# Shaping a Minibinder for a Bacterial NUDIX Hydrolase

The target is a bacterial NUDIX hydrolase: MPDWTLAAAGHWERTYGRPAVLYLAQTVRPAEATMIRASQRHGRAHDITLLIRGPDGRLAVIAKHSYPPGAFRAPSGGLRPDEPLEVGALREAYEETGLAIQLGRYLLRVLALFTTERDTIPWLTHVFTARVVGGQLASHDPQEIRDVAWVTLADLQGPIRRALLADGRPLFRYRVRLTDEAVACLARNCPG

The starting binder: MSDDDEDDELDDEELEKMFERVLRKNTDIIAKDEDGKPLSIAEFRKVYFAFLRMMMRERRRRR

The two are predicted to dock like this:
């Protein structure tokens, strides 16, 4: 039954590899639940998260205006209805980072239940690796994106991770949980 | 059970079959609580059932 919701993911698995699957529940604030619901409007059922690697191995990250200093996340956004994965991933990468990308591996499928006192929201995001094939790092959505940066994996899992947790927002805790598992998947599948 | 639920609602037996299939597949499954501790099988089952039921409800809302 729910596998029909994931039929497109079966095609992605054949092309980009079988992902690890993360199930989690995360308590969120009412304002965060409102944002999550807003991002699901207009038929956007699938969120894509991108680990974009540049030529020197650094990862592209973004910060929204509401983020505290030092907090960043991987670029992400929802696929439009009937939008092919590659088209949507390229669109999102360009909008948030200015980069042209090529998808690599389907690392992680995240099935989350975001909960408040009054609401429970299912969330589905797909984590892919990608490599830069063109463009220069820049925000093309300055109304939403305050900053973009190239960071090392150590920065992402050290000071950036600490900044996200120190802020206390439950959605930042979710971002840390997602990133921790995605990085673990990279380590398992990237010997040497 | 309402008319809106007939085609999209899974009973417990169907959910059990689906859960067993998830456990049998050689898929890297990660299930953790908010503190990062691995869930027991019983706890994971609860999360899995809750997720599937809520997805069915969300399909109805999006239509």
């Amino acid at each position: 039954m729910p596998d029909w919701t994931l039929a497109a993911a079966g095609h992605w698995e054949r092309t980009y590899g079988r992902p690890a699957v993360l199930y989690l529940a995360q308590t969120v604030r009412p304002a965060e639940a409102t944002m999550i619901r807003a991002s699901q409007r207009h038929g956007r059922a699938h969120d894509i998260t991108l680990l974009i690697r540049g030529p020197d191995g650094r990862l592209a990250v973004i910060a929204k205006h509401s983020y505290p200093p030092g907090a960043f996340r991987a670029p992400s956004g929802g696929l439009r209805p009937d939008e092919p994965l590659e088209v949507g991933a390229l669109r999102e990468a360009y909008e948030e980072t200015g980069l042209a990308i090529q998808l690599g591996r389907y690392l992680l499928r995240v099935l989350a239940l975001f909960t408040t006192e009054r609401d429970t929201i299912p969330w589905l995001t797909h984590v892919f690796t990608a490599r830069v094939v063109g463009g220069q790092l820049a925000s093309h959505d300055p109304q939403e994106i305050r900053d973009v940066a190239w960071v090392t994996l150590a920065d992402l899992q050290g000071p950036i991770r600490r900044a996200l947790l120190a802020d206390g927002r439950p959605l930042f805790r979710y971002r840390v949980r997602l990133t921790d598992e995605a990085v673990a998947c990279l380590a398992r599948n990237c010997p040497g | 059970m309402s008319d809106d639920d007939e085609d999209d609602e899974l009973d417990d037996e169907e959910l059990e079959k689906m859960f067993e299939r998830v456990l049998r597949k050689n898929t890297d499954i990660i299930a953790k609580d908010e503190d990062g501790k691995p869930l027991s099988i019983a706890e994971f089952r609860k999360v899995y059932f809750a997720f599937l039921r809520m997805m069915m409800r969300e399909r109805r809302r999006r239509r």

All structures here are predicted, and every verdict on binding is computed from them rather than measured.

## The second helix

Problem: Would mutating binder Tyr48 to Phe leave it binding any differently from the starting design, our reference?

Solution: Yes, more weakly, the prediction says, so Tyr48 stays. This second-helix residue rests against target Tyr23. Phe lacks only the hydroxyl, but the variant cannot be placed reliably on the target, so contacts cannot explain the loss.

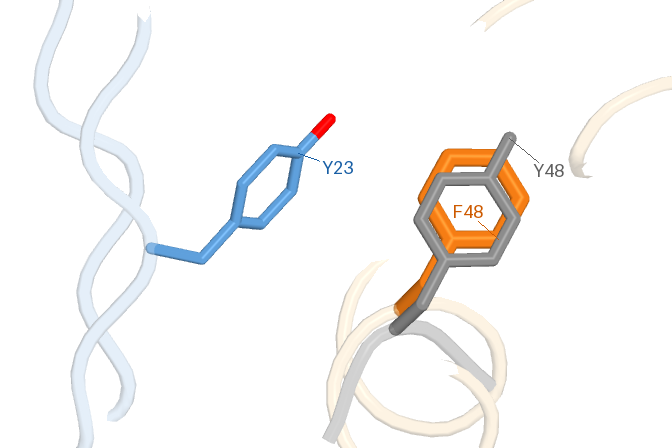
Tyr48 to Phe beside target Tyr23, with the old side chain gray, the new one orange and target residues blue. Only one of the repeated predictions is pictured each time, with dashes for its possible hydrogen bonds; a bond that most other predictions lack is treated as absent in the text.

Problem: What happens to binding in the Glu58 to Arg variant?

Solution: It is predicted to go down, and we keep Glu58. Farther along the helix, the glutamate forms a salt bridge with target Arg37 and touches Pro122. Arginine instead lies against target Gln40, hydrogen bonding to its backbone, which apparently does not repay the lost charge pair.

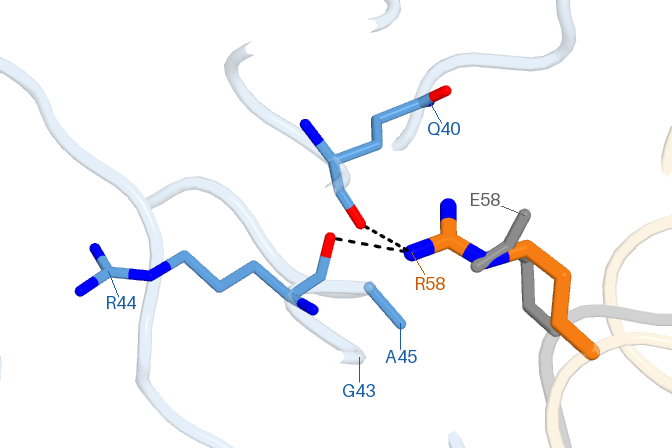
Glu58 to Arg near target Gln40 and Arg44, with the old binder laid onto the new pose.

Problem: Would you keep the Phe51 to Leu variant or drop it?

Solution: Drop it; predicted binding suffers. From mid-helix, the ring covers target Leu111, Ala112, Leu113 and Pro122. Leucine reaches all but Ala112, suggesting that the smaller side chain fills this hydrophobic patch less completely.

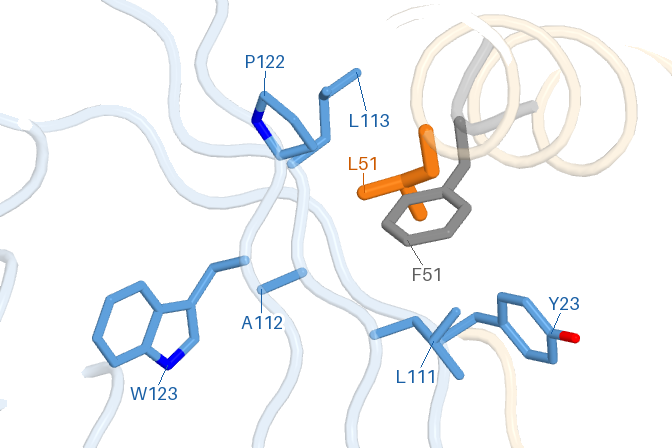
Phe51 to Leu among target Leu111, Ala112, Leu113 and Pro122.

## The strand

Problem: Does Lys32 to Phe, in the binder's strand, leave binding intact?

Solution: No, it impairs modelled binding, so Lys32 remains. Phenylalanine settles against target Leu22, Leu24 and Arg177 and gains backbone hydrogen bonds to Tyr23 and Ala25. However, lysine's salt bridge to target Glu181 disappears, along with its backbone bond to Arg177. Those polar links seem to outweigh the gains.

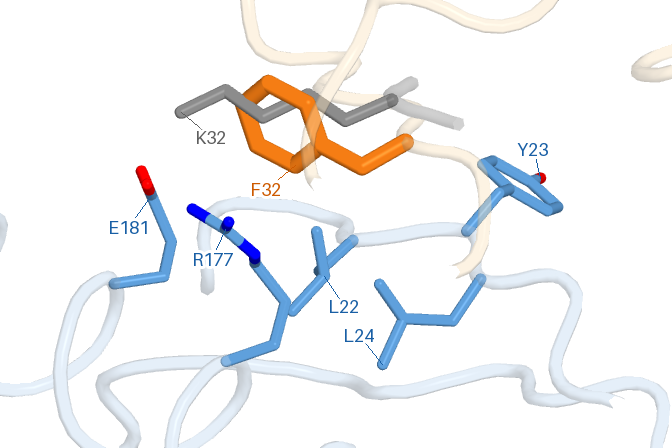
Lys32 to Phe near target Leu22, Leu24, Arg177 and Glu181.

Problem: Would Ile30 to Lys be a step backward for this binder?

Solution: No, a large predicted step forward, and this becomes the reference. Isoleucine only leans on target Glu181, whereas lysine forms a salt bridge with it while still touching Leu22. The pose shifts, and binder Lys32 and Glu34 gain backbone bonds to target Ala25, while those to Val21 lapse. The charge pair and altered strand pairing plausibly outweigh any repulsion from nearby target Arg188.

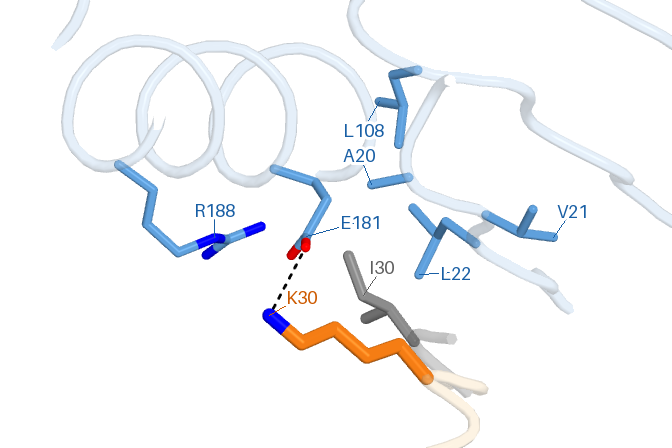
Ile30 to Lys near target Leu22, Glu181 and Arg188.

## The helix face and neighboring strand

Problem: Can you predict the consequence of Met55 to Leu for target engagement?

Solution: Essentially no change is expected, and Met55 stays. In the reference, this helix residue touches target Asp3 and makes a backbone hydrogen bond to Trp4. Leucine simply rests on that tryptophan, apparently an even trade.

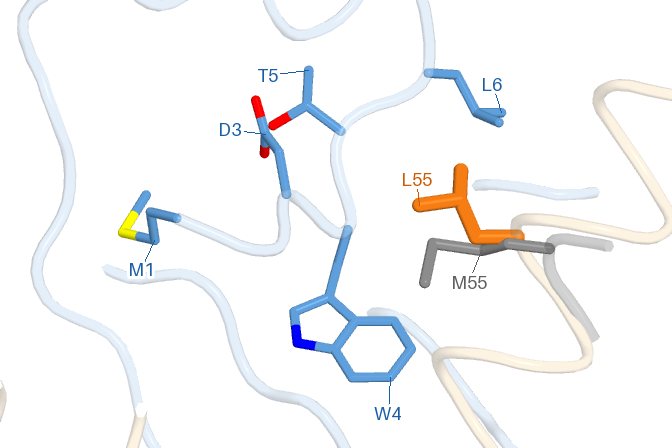
Met55 to Leu beside target Asp3, Trp4 and Thr5.

Problem: Would Ala50 to Leu make the design bind any differently from the reference?

Solution: Yes, far more weakly by prediction, so we discard it. Either side chain meets target Leu113, but with leucine the pose shifts, and binder Glu34 loses its backbone bond to target Ala25 and its salt bridge to Arg173. Extra bulk on the helix may disturb the fit elsewhere.

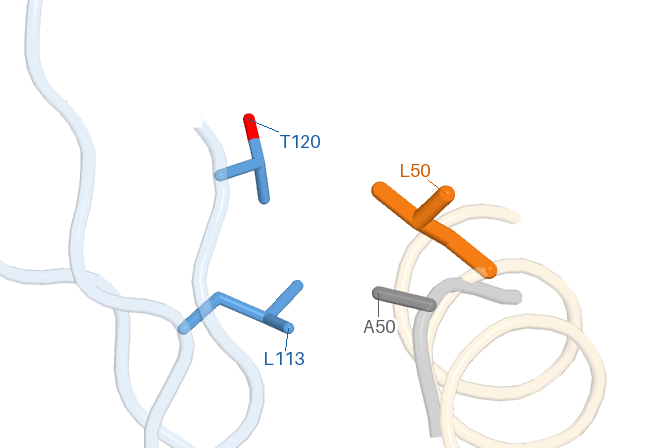
Ala50 to Leu near target Leu113 and Thr120.

Problem: What happens to binding when Val47 to Leu accompanies Phe51 to Leu?

Solution: It is predicted to stay put, and the reference stands. Leu47 keeps valine's contacts with target Tyr23 and Leu113 and adds Leu24 and Ala25. In the shifted pose, Leu51 gives up target Ala112, Trp123 and Leu124 but gains Tyr23 and Leu113. Growth at one position may offset shrinkage a turn away, though Leu51 alone was tested on a different reference.

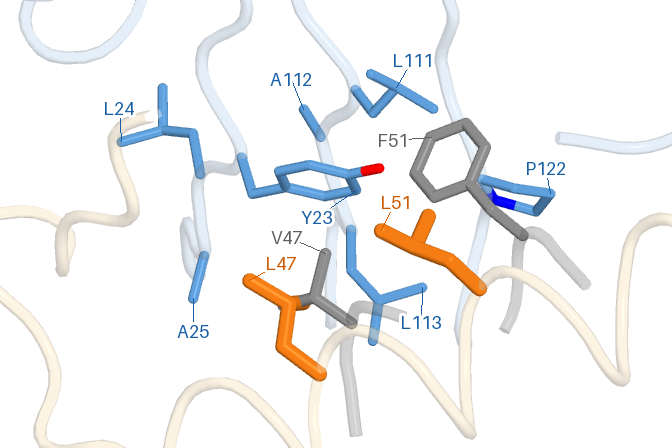
Val47 to Leu and Phe51 to Leu over target Tyr23, Leu111, Leu113 and Pro122.

Problem: Would you keep or drop a variant combining Phe44 to Pro with Leu52 to Lys?

Solution: Drop it; computed binding suffers badly. Phe44 lies against target Tyr23, Leu52 has no consistent partner, and the variant finds no dependable pose. Proline removes an aromatic ring and could distort the helix, while lysine puts charge in a hydrophobic position. We cannot separate their effects.

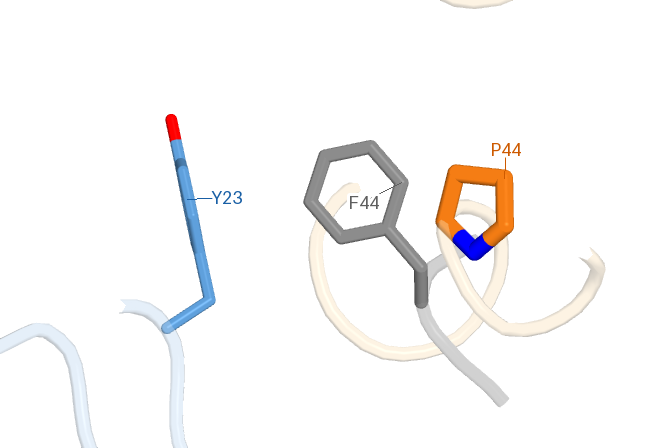
Phe44 to Pro beside target Tyr23, with the variant laid onto the earlier design's pose.

Problem: Does Ala31 to Met, together with Asp33 to Gln, leave binding intact?

Solution: No, predicted binding is severely impaired, and neither is kept. In the strand, Ala31 only grazes target Leu22 and Tyr23, as Asp33 does target Ala25 and Arg177. Such light contacts do not explain the loss, and the variant's placement is too uncertain to interpret.

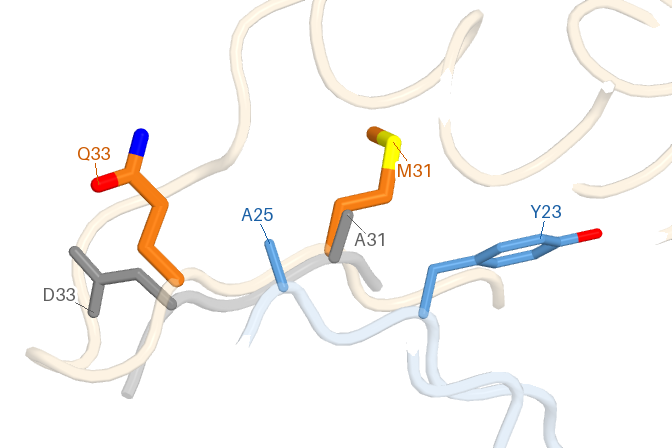
Ala31 to Met and Asp33 to Gln near target Tyr23 and Ala25.

Problem: Would Tyr48 to Phe plus Met55 to Phe be a step backward?

Solution: No, the prediction is more like standing still, so the reference holds. Phe48 maintains the contact with target Tyr23, while Phe55 spreads across target Pro2, Trp4, Thr5, Leu111 and Leu124. That broader packing might offset a cost of Phe48, which hurt the starting design, but this step does not isolate either mutation.

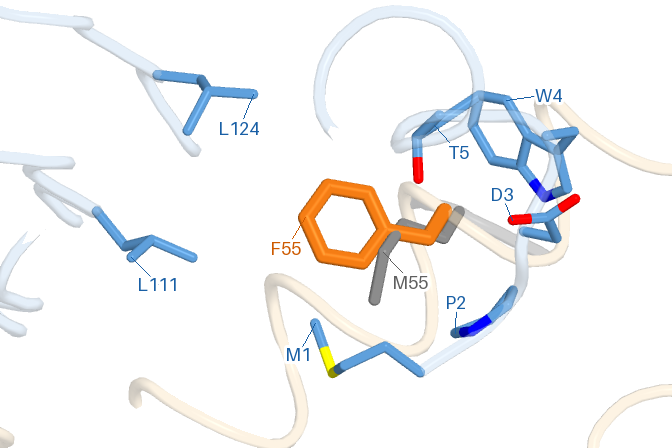
Met55 to Phe among target Pro2, Trp4, Thr5, Leu111 and Leu124.

## The loops and helix ends

Problem: What consequence for target engagement would you predict from Asn26 to Tyr with Met54 to Ala?

Solution: Stronger engagement is expected, and both mutations enter the reference. Asn26, in the loop before the strand, has no stable target contact. Tyrosine hydrogen bonds to target Glu13 and Arg109 and nestles against Glu13, Arg18 and Val21 as the pose shifts. In the helix, Ala54 touches target Pro122 as methionine did. A ring tipped with a hydroxyl seems suited to its partly charged, partly hydrophobic site, but the credit belongs to the pair.

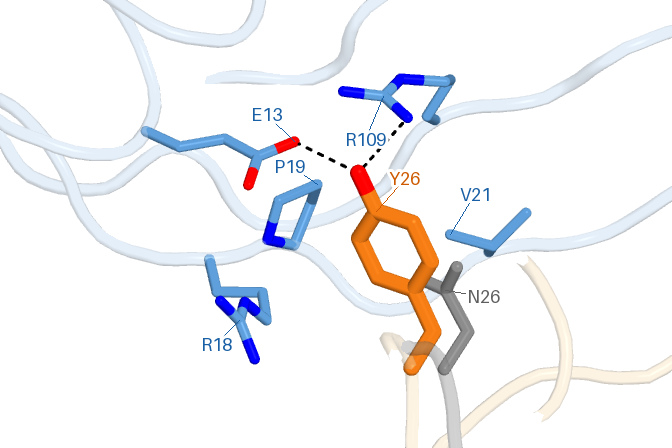
Asn26 to Tyr near target Glu13, Arg18, Val21 and Arg109, with the old binder laid onto the new pose.

Problem: Would Arg63 to Gln leave the binder holding the target any differently from the reference?

Solution: No, essentially no differently in the model, and Arg63 remains. Neither side chain makes lasting contact from the binder's tail, which probably explains the indifference.

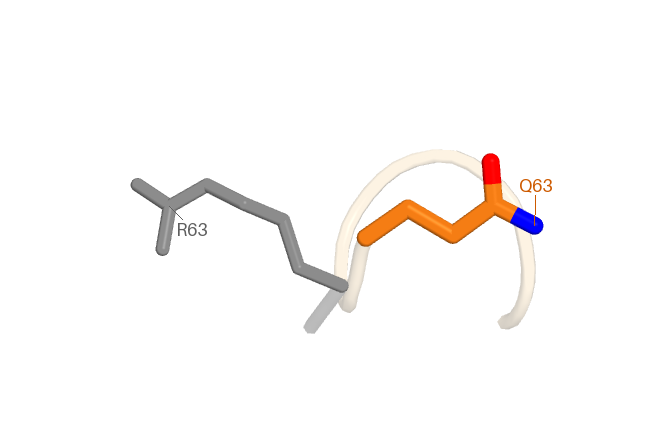
Arg63 to Gln, with no target residue close enough to draw.

Problem: What happens to binding in the Lys25 to Glu variant?

Solution: It is expected to hold steady, so we retain Lys25. This first-helix position hydrogen bonds to target Arg18 through its own backbone in both designs. That may be why reversing the side chain's charge matters so little.

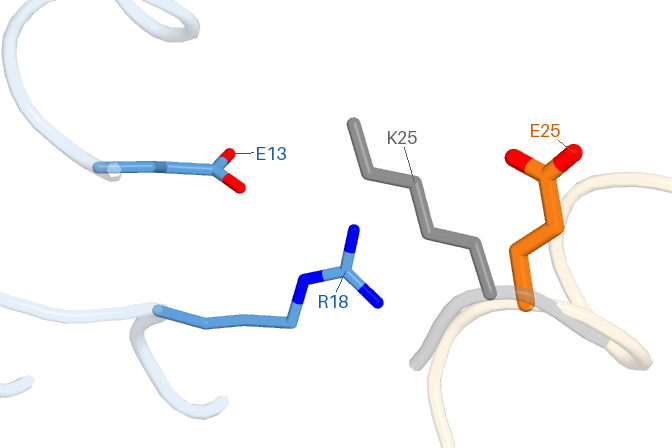
Lys25 to Glu near target Glu13 and Arg18.

Problem: Would you keep the Glu34 to Asp variant or drop it?

Solution: Either way; predicted binding hardly shifts, and Glu34 stays by default. In the loop after the strand, both acids touch target Gln26 and hydrogen bond to Ala25, Thr27 and Arg173. The shorter aspartate gains a salt bridge with target Arg173 and loses a backbone bond to Arg177, seemingly a balanced exchange.

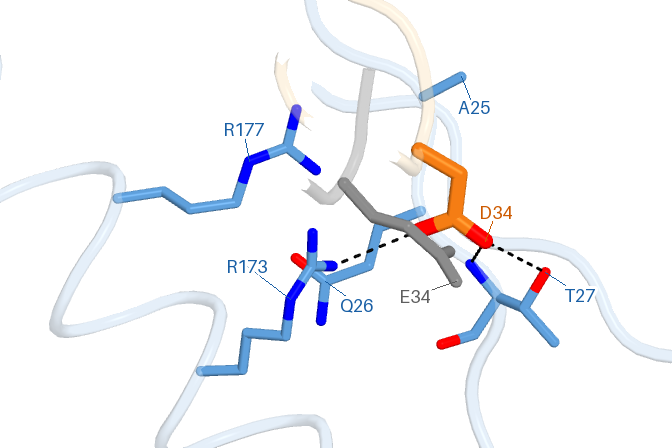
Glu34 to Asp among target Ala25, Gln26, Thr27, Arg173 and Arg177.

Problem: Does Phe44 to His, combined with Arg59 to Gln, leave binding intact?

Solution: No, it impairs computed binding, and both helix mutations are dropped. His44 still meets target Tyr23, and Gln59 adds a hydrogen bond to the existing contact with target Trp4. Elsewhere, binder Glu34 loses backbone bonds to target Ala25 and Arg173. Those losses or histidine's more polar ring could be responsible, but neither mutation is tested alone.

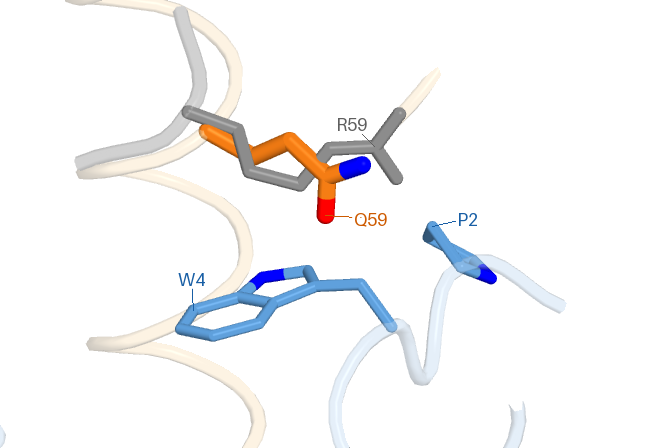
Arg59 to Gln beside target Pro2 and Trp4.

## The whole interface

The best design carries Asn26 to Tyr, Ile30 to Lys and Met54 to Ala. Its interface is modelled with confidence, and its predicted binding is far better than the starting design's.

Its sequence: MSDDDEDDELDDEELEKMFERVLRKYTDIKAKDEDGKPLSIAEFRKVYFAFLRAMMRERRRRR

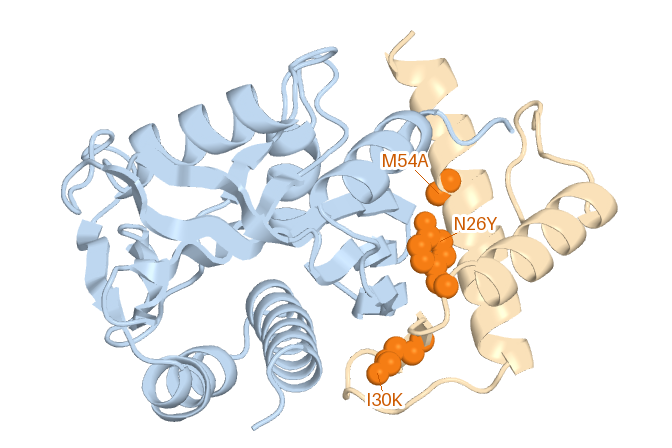
The final complex, with the target pale blue, the binder pale orange and side chains that differ from the start as orange spheres.

So what does this target want? The predictions favor a binder strand that pairs with the target backbone from Val21 to Ala25, with lysines at binder positions 30 and 32 facing target Glu181. In the flanking loops, they favor Tyr26, tested only alongside Ala54 in the helix, and accept either acid at 34.

On the second helix, they favor aromatic Phe44 and Tyr48 against target Tyr23, a large hydrophobic residue at 51 over target Leu111 and Pro122, a hydrophobic one at 55 beside target Trp4, and Glu58 opposite target Arg37.

They argue against breaking the salt bridges at binder positions 32 and 58, enlarging Ala50 to leucine, or trimming Tyr48 or Phe51 alone. The tested pairs at 44 and 52, 31 and 33, and 44 and 59 are also best avoided, although individual blame remains unresolved.